Biochemist: Our target is a MoaD/ThiS family protein from Candidatus Verstraetearchaeota. The site spans strands, neighbouring loops, part of a helix and the C-terminal tail.

The target sequence is: MGKVTVKFYQDIRDAAGVPSVEIEIEGPTPLTFFLENLAGRFERLKPLLGSLQTERAAAIVLVNGRAPIPISSAVLVGGEEISILPMVEGG

The starting antibody Fv is: VH: EVQLQESGPSLVKPSQTLSLTCSVTGDSITIDYDNWIRKFPGNKLEYMGYILGESYTRYNPSLESRISITRDTSKNQYYLQLNSVTTEDTATYFCARVDLATRRRYWGQGTTLTVSS VL: QAVVTQESALTTSPGETVTLTCRSSTGAVTTSNHANWVQEKPDHLFTGLIGGTSRRLPGVPARFSGSLIGDKAALTITGAQTEDEAIYFCALYSGTVWVFGGGTKLTVL

Structural biologist: The structures and binding effects here, however plausible, are computed rather than measured. H: and L: mark the antibody's heavy and light chains, each numbered sequentially; unprefixed residues are the target's. The starting design, our first running best, has no reliable pose, so its contacts are unknown.

Biochemist: Is H:Y33I, in CDR-H1, an upgrade for binding?

Structural biologist: No, it's a predicted downgrade. A branched side chain replaces the ring, but I can't place either on the target.

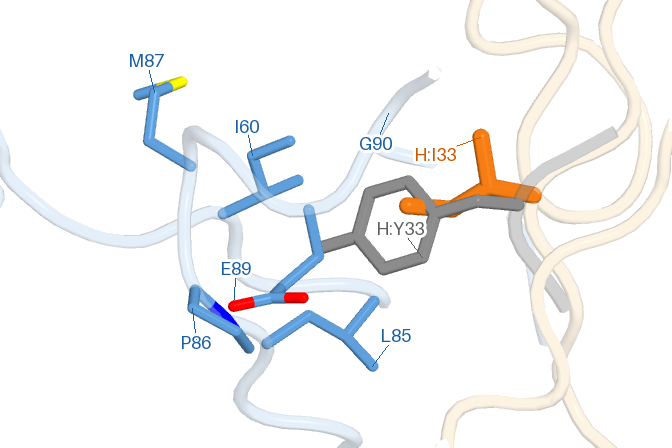
H:Y33I is shown with the old side chain gray, the new orange, and target residues including P86 and E89 blue. In every panel, a dashed line is a polar contact in that particular model; the discussion ignores those that don't recur across predictions.

Biochemist: Would H:N35I/H:Y50W, in CDR-H1 and CDR-H2, hurt binding?

Structural biologist: Yes, it's predicted to hurt. Both add hydrophobic bulk, though where it sits is uncertain.

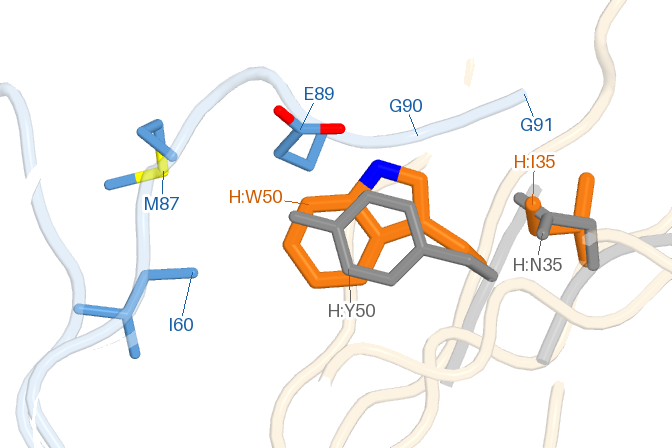
H:N35I/H:Y50W is shown with target I60, M87 and E89.

Biochemist: Tell me whether H:A101F, in CDR-H3, affects binding.

Structural biologist: It seems to: predicted binding weakens. No dependable contacts explain why the ring fares worse than a methyl.

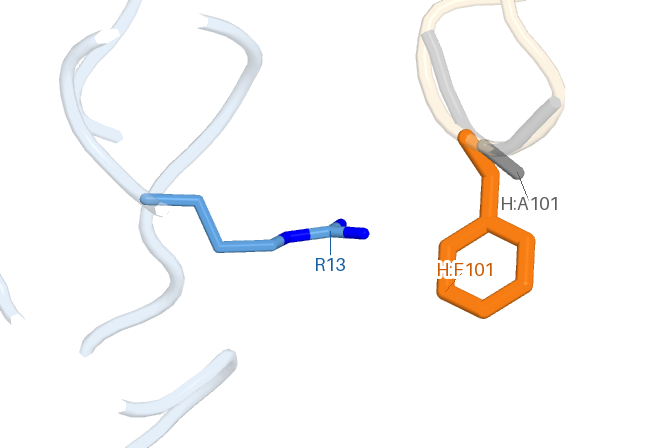
H:A101F is shown with target R13.

Biochemist: I need something at least as good as the running best. Does H:Y50E/H:R103Y clear that bar?

Structural biologist: No, it's expected to fall short. CDR-H2 gains an acid and CDR-H3 loses a positive charge, with the pose still unresolved.

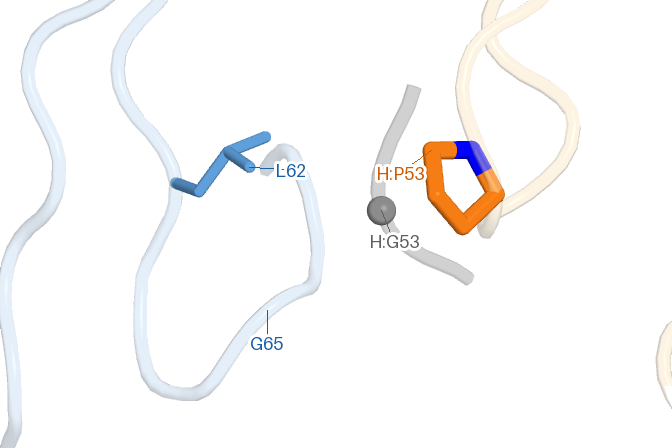
H:G53P is shown with target L62 and G65.

Biochemist: Let me restate the order: H:G53P, in CDR-H2, is a separate trial preceding that pair. Does it match the running best, and is either variant an upgrade?

Structural biologist: No, both are predicted downgrades from the start. Proline restricts a backbone that glycine leaves flexible, a possible cost, but neither variant docks convincingly.

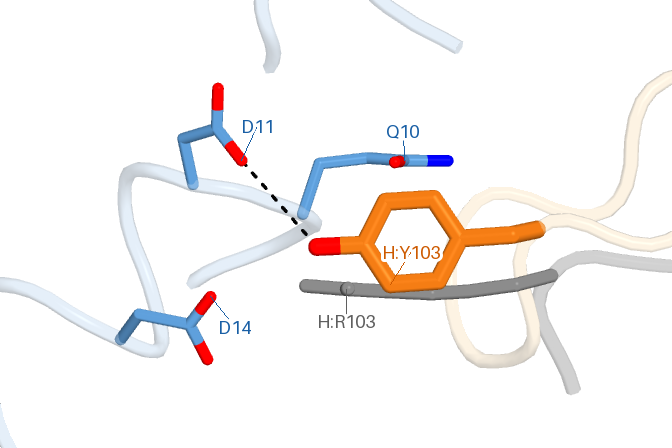
H:R103Y is shown with target Q10, D11 and D14.

Biochemist: Would H:I31V/H:Y56L, shrinking side chains in CDR-H1 and CDR-H2, hurt?

Structural biologist: Yes, modelled binding suffers, with no trustworthy geometry to say why.

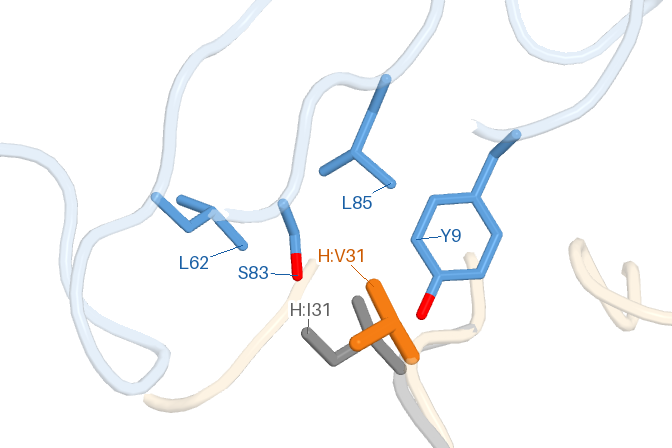
H:I31V is shown with target Y9, L62 and L85.

Biochemist: Does H:R103K/H:R105Y, replacing two CDR-H3 arginines, affect binding?

Structural biologist: Apparently: computed binding weakens. Placement remains unclear, and we keep the starting design.

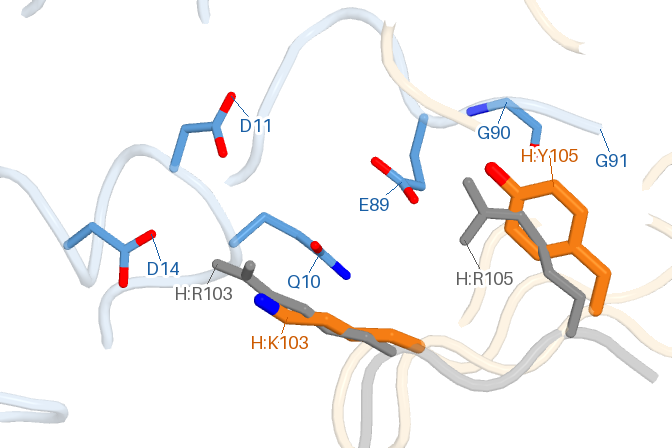
H:R103K/H:R105Y is shown with target D11, D14 and E89.

Biochemist: Does H:A101E at least match the running best?

Structural biologist: Yes, it's predicted to surpass it and carries forward. The antibody now has a credible pose, with H:E101 forming a salt bridge to R13 on the helix. Since phenylalanine fared worse here, complementary charge probably matters more than bulk.

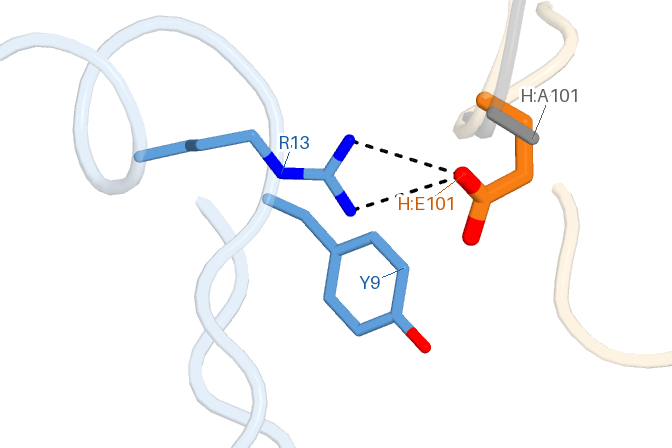
H:A101E is shown with target Y9 and R13.

Biochemist: H:R58, in CDR-H2, rests against M87. Is H:R58I an upgrade?

Structural biologist: No, a predicted downgrade. Isoleucine makes no lasting contact, probably lacking arginine's reach.

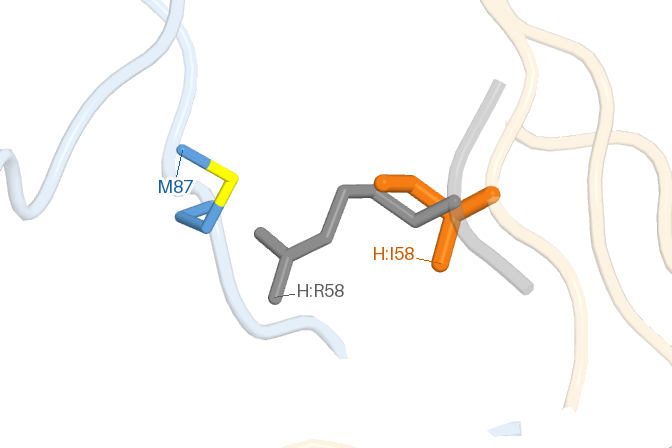
H:R58I is shown with target M87.

Biochemist: H:Y33 now hydrogen-bonds to the P86 backbone and leans on E89. Would H:Y33I hurt in this background?

Structural biologist: Yes, it's predicted to hurt badly, and the pose becomes uncertain. Isoleucine has neither the hydroxyl nor the flat ring, which likely hold the target's tail.

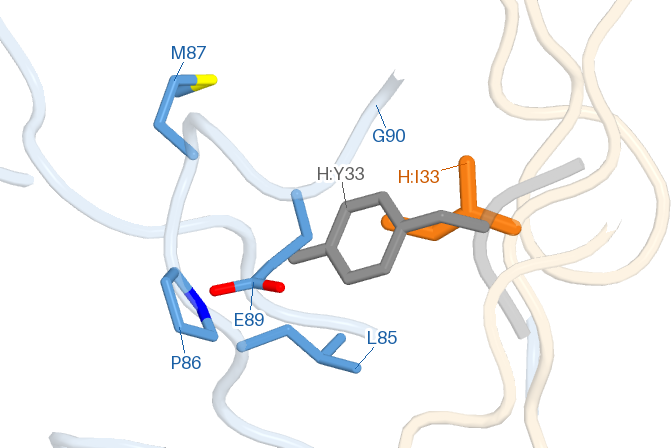
H:Y33I is shown with target P86, M87 and E89.

Biochemist: In CDR-H2, H:E54 pairs backbones with G65 and salt-bridges R66, while H:Y56 covers I60 and A67. Tell me whether H:E54K/H:Y56N affects binding.

Structural biologist: It seems to: predicted binding weakens. Lysine bonds to the N64 backbone, asparagine to those of G65 and A67. But the salt bridge and aromatic packing go, as do the contacts of H:Y50 and H:R58 with M87. The gains apparently don't compensate, though I can't blame either change alone.

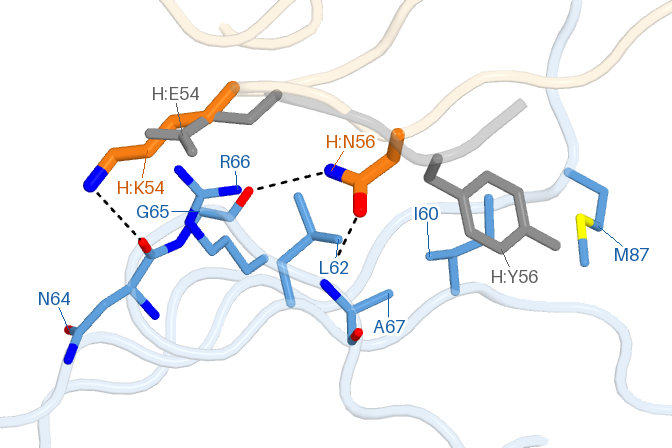
H:E54K/H:Y56N is shown with target I60, G65, R66 and A67.

Biochemist: H:Y33 holds P86 and E89, and H:R105 salt-bridges E89. Does H:Y33L/H:R105H clear the running best's bar?

Structural biologist: No, it's predicted to fall far short, without a settled pose. Another aliphatic residue at H:33 makes me suspect the missing tyrosine, although H:R105H may contribute.

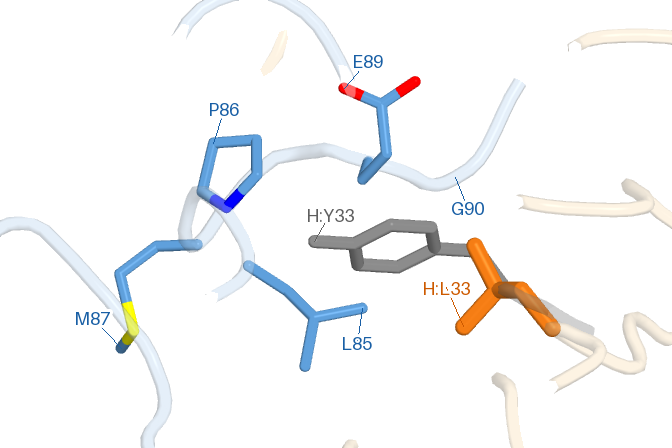
H:Y33L is shown with target P86, M87 and E89.

Biochemist: H:S55, in CDR-H2, has no consistent target partner. Is H:S55N an upgrade?

Structural biologist: Yes, a large predicted upgrade, and the new running best. Asparagine nestles against R66 and A67 and hydrogen-bonds to the A67 backbone; its amide probably reaches where serine cannot. Elsewhere H:V98 meets E89, while H:R103 lets go of Q10 and D14, and L:R55 loses its salt bridge with D11.

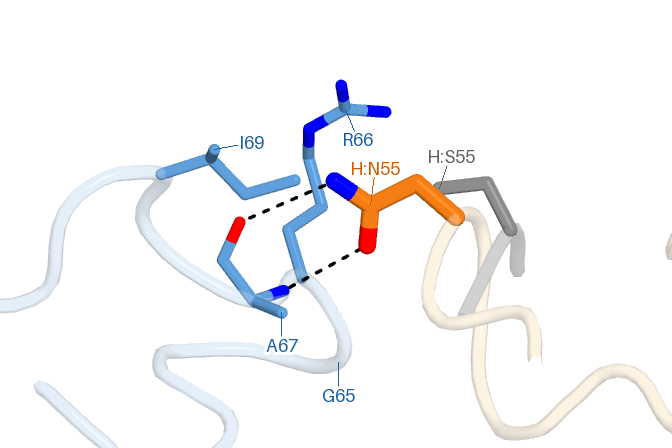
H:S55N is shown with target R66 and A67.

Biochemist: H:E54 still engages G65 and R66, while H:R105 now only grazes E89 and G91. Would H:E54D/H:R105H hurt?

Structural biologist: No, I expect no real effect, so the running best stays. Aspartate keeps the backbone bond and R66 packing without the salt bridge, suggesting that bridge is dispensable. Histidine brushes E89, and the H:L100 backbone gains a bond to Q10.

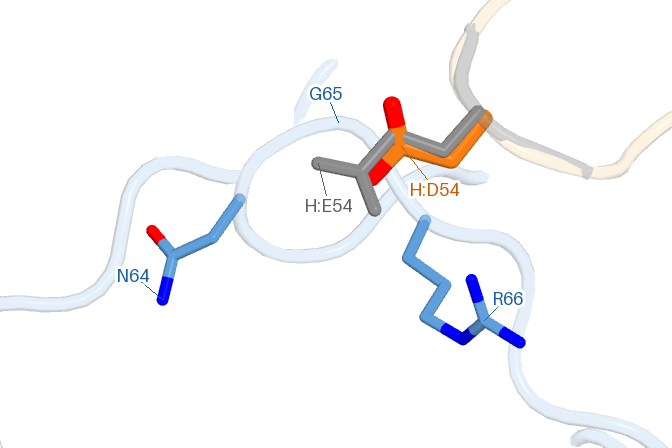
H:E54D is shown with target G65 and R66.

Biochemist: With H:N55 against R66 and A67, and H:R105 skimming the tail, does H:N55K/H:R105I affect binding?

Structural biologist: It seems to: modelled binding weakens. Neither newcomer keeps a stable contact, though H:R103 gains a salt bridge to D11. Losing asparagine's hold is a likely cause, but this pair doesn't isolate it.

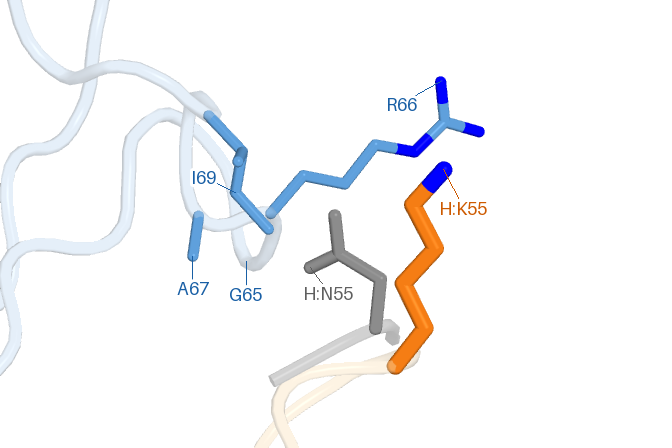
H:N55K is shown with target R66 and A67.

Biochemist: H:Y56 lies against I60, A67 and M87, and L:Y93, in CDR-L3, against V88. Is H:Y56F/L:Y93W at least as good as the running best?

Structural biologist: Yes, it's predicted to surpass it, and both changes carry forward. The rings keep their partners, and H:Y50 gains contact with I60. Less polar or broader rings plausibly suit these hydrophobic patches, but I can't divide the credit.

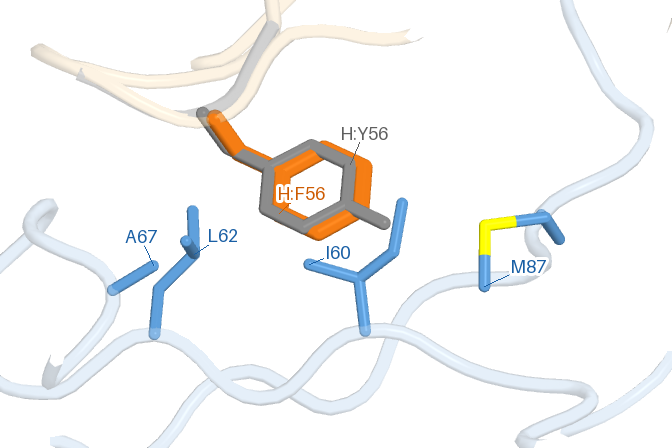
H:Y56F is shown with target I60, A67 and M87.

Biochemist: H:L52, in CDR-H2, presses on I60 and L85; L:R55, in CDR-L2, just brushes D11. Is H:L52V/L:R55H an upgrade?

Structural biologist: Yes, a predicted upgrade, so both stay. Valine only skims I60, L62 and L85, and histidine has no regular partner. H:I31 gains Y9, while L:W98 loses G90. These contacts don't readily explain the improvement.

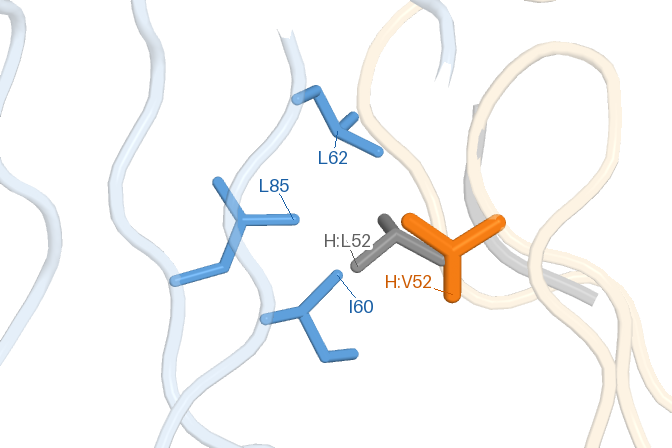
H:L52V is shown with target I60, L62 and L85.

Biochemist: H:R58 still sits against M87. Would H:R58W hurt?

Structural biologist: Yes, it's predicted to hurt. Tryptophan loses M87, although H:V52 and H:R103 gain packing elsewhere. As with isoleucine, hydrophobicity seems a poor substitute for arginine's long, flexible chain.

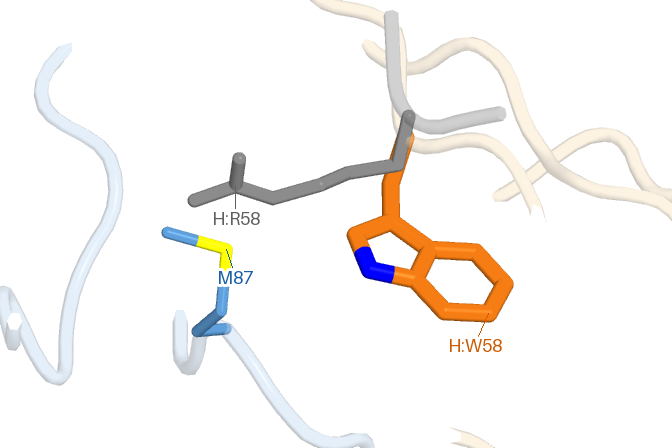
H:R58W is shown with target M87.

Biochemist: Which design is best overall?

Structural biologist: It carries H:L52V/H:S55N/H:Y56F/H:A101E/L:R55H/L:Y93W, with a confidently modelled interface and far better predicted binding than the start.

Its sequence is: VH: EVQLQESGPSLVKPSQTLSLTCSVTGDSITIDYDNWIRKFPGNKLEYMGYIVGENFTRYNPSLESRISITRDTSKNQYYLQLNSVTTEDTATYFCARVDLETRRRYWGQGTTLTVSS VL: QAVVTQESALTTSPGETVTLTCRSSTGAVTTSNHANWVQEKPDHLFTGLIGGTSHRLPGVPARFSGSLIGDKAALTITGAQTEDEAIYFCALWSGTVWVFGGGTKLTVL

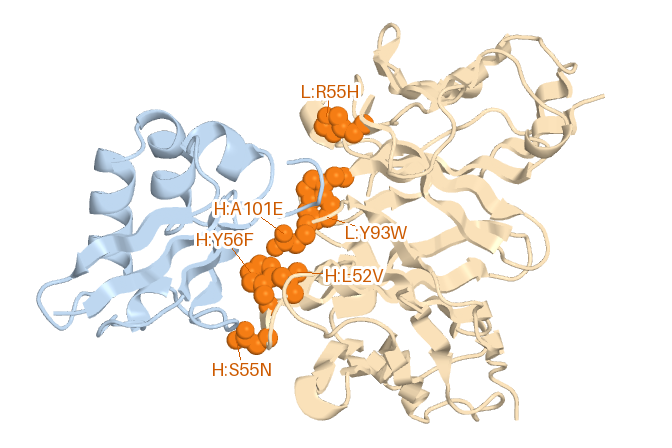
The whole complex shows the target pale blue, the binder pale orange and the changed side chains as orange spheres.

Biochemist: What does this target want from a binder?

Structural biologist: The predictions favor hydrogen bonds to its exposed backbone, surrounded by hydrophobic packing. H:Y33 and H:Y50 bond to P86 and M87, while H:E54 and H:N55 bond to G65 and A67. Aromatic H:F56 covers I60, A67 and M87; aliphatic H:I31 and H:L100 cover Y9 and L85; and the rings of L:H34, L:W93 and L:W98 gather around V88.

Positive H:R103 and H:R105 pair with E89. Glutamate is favored at H:101, although it ends up against Y9 without its earlier R13 bridge. Salt bridges shift between designs, so they look less dependable than the backbone bonds.

The clearest predicted preferences are tyrosine at H:33, asparagine at H:55 and arginine at H:58. The models disfavor aliphatic replacements at H:33, isoleucine or tryptophan at H:58 and, more tentatively because those changes came in pairs, giving up the ring at H:56.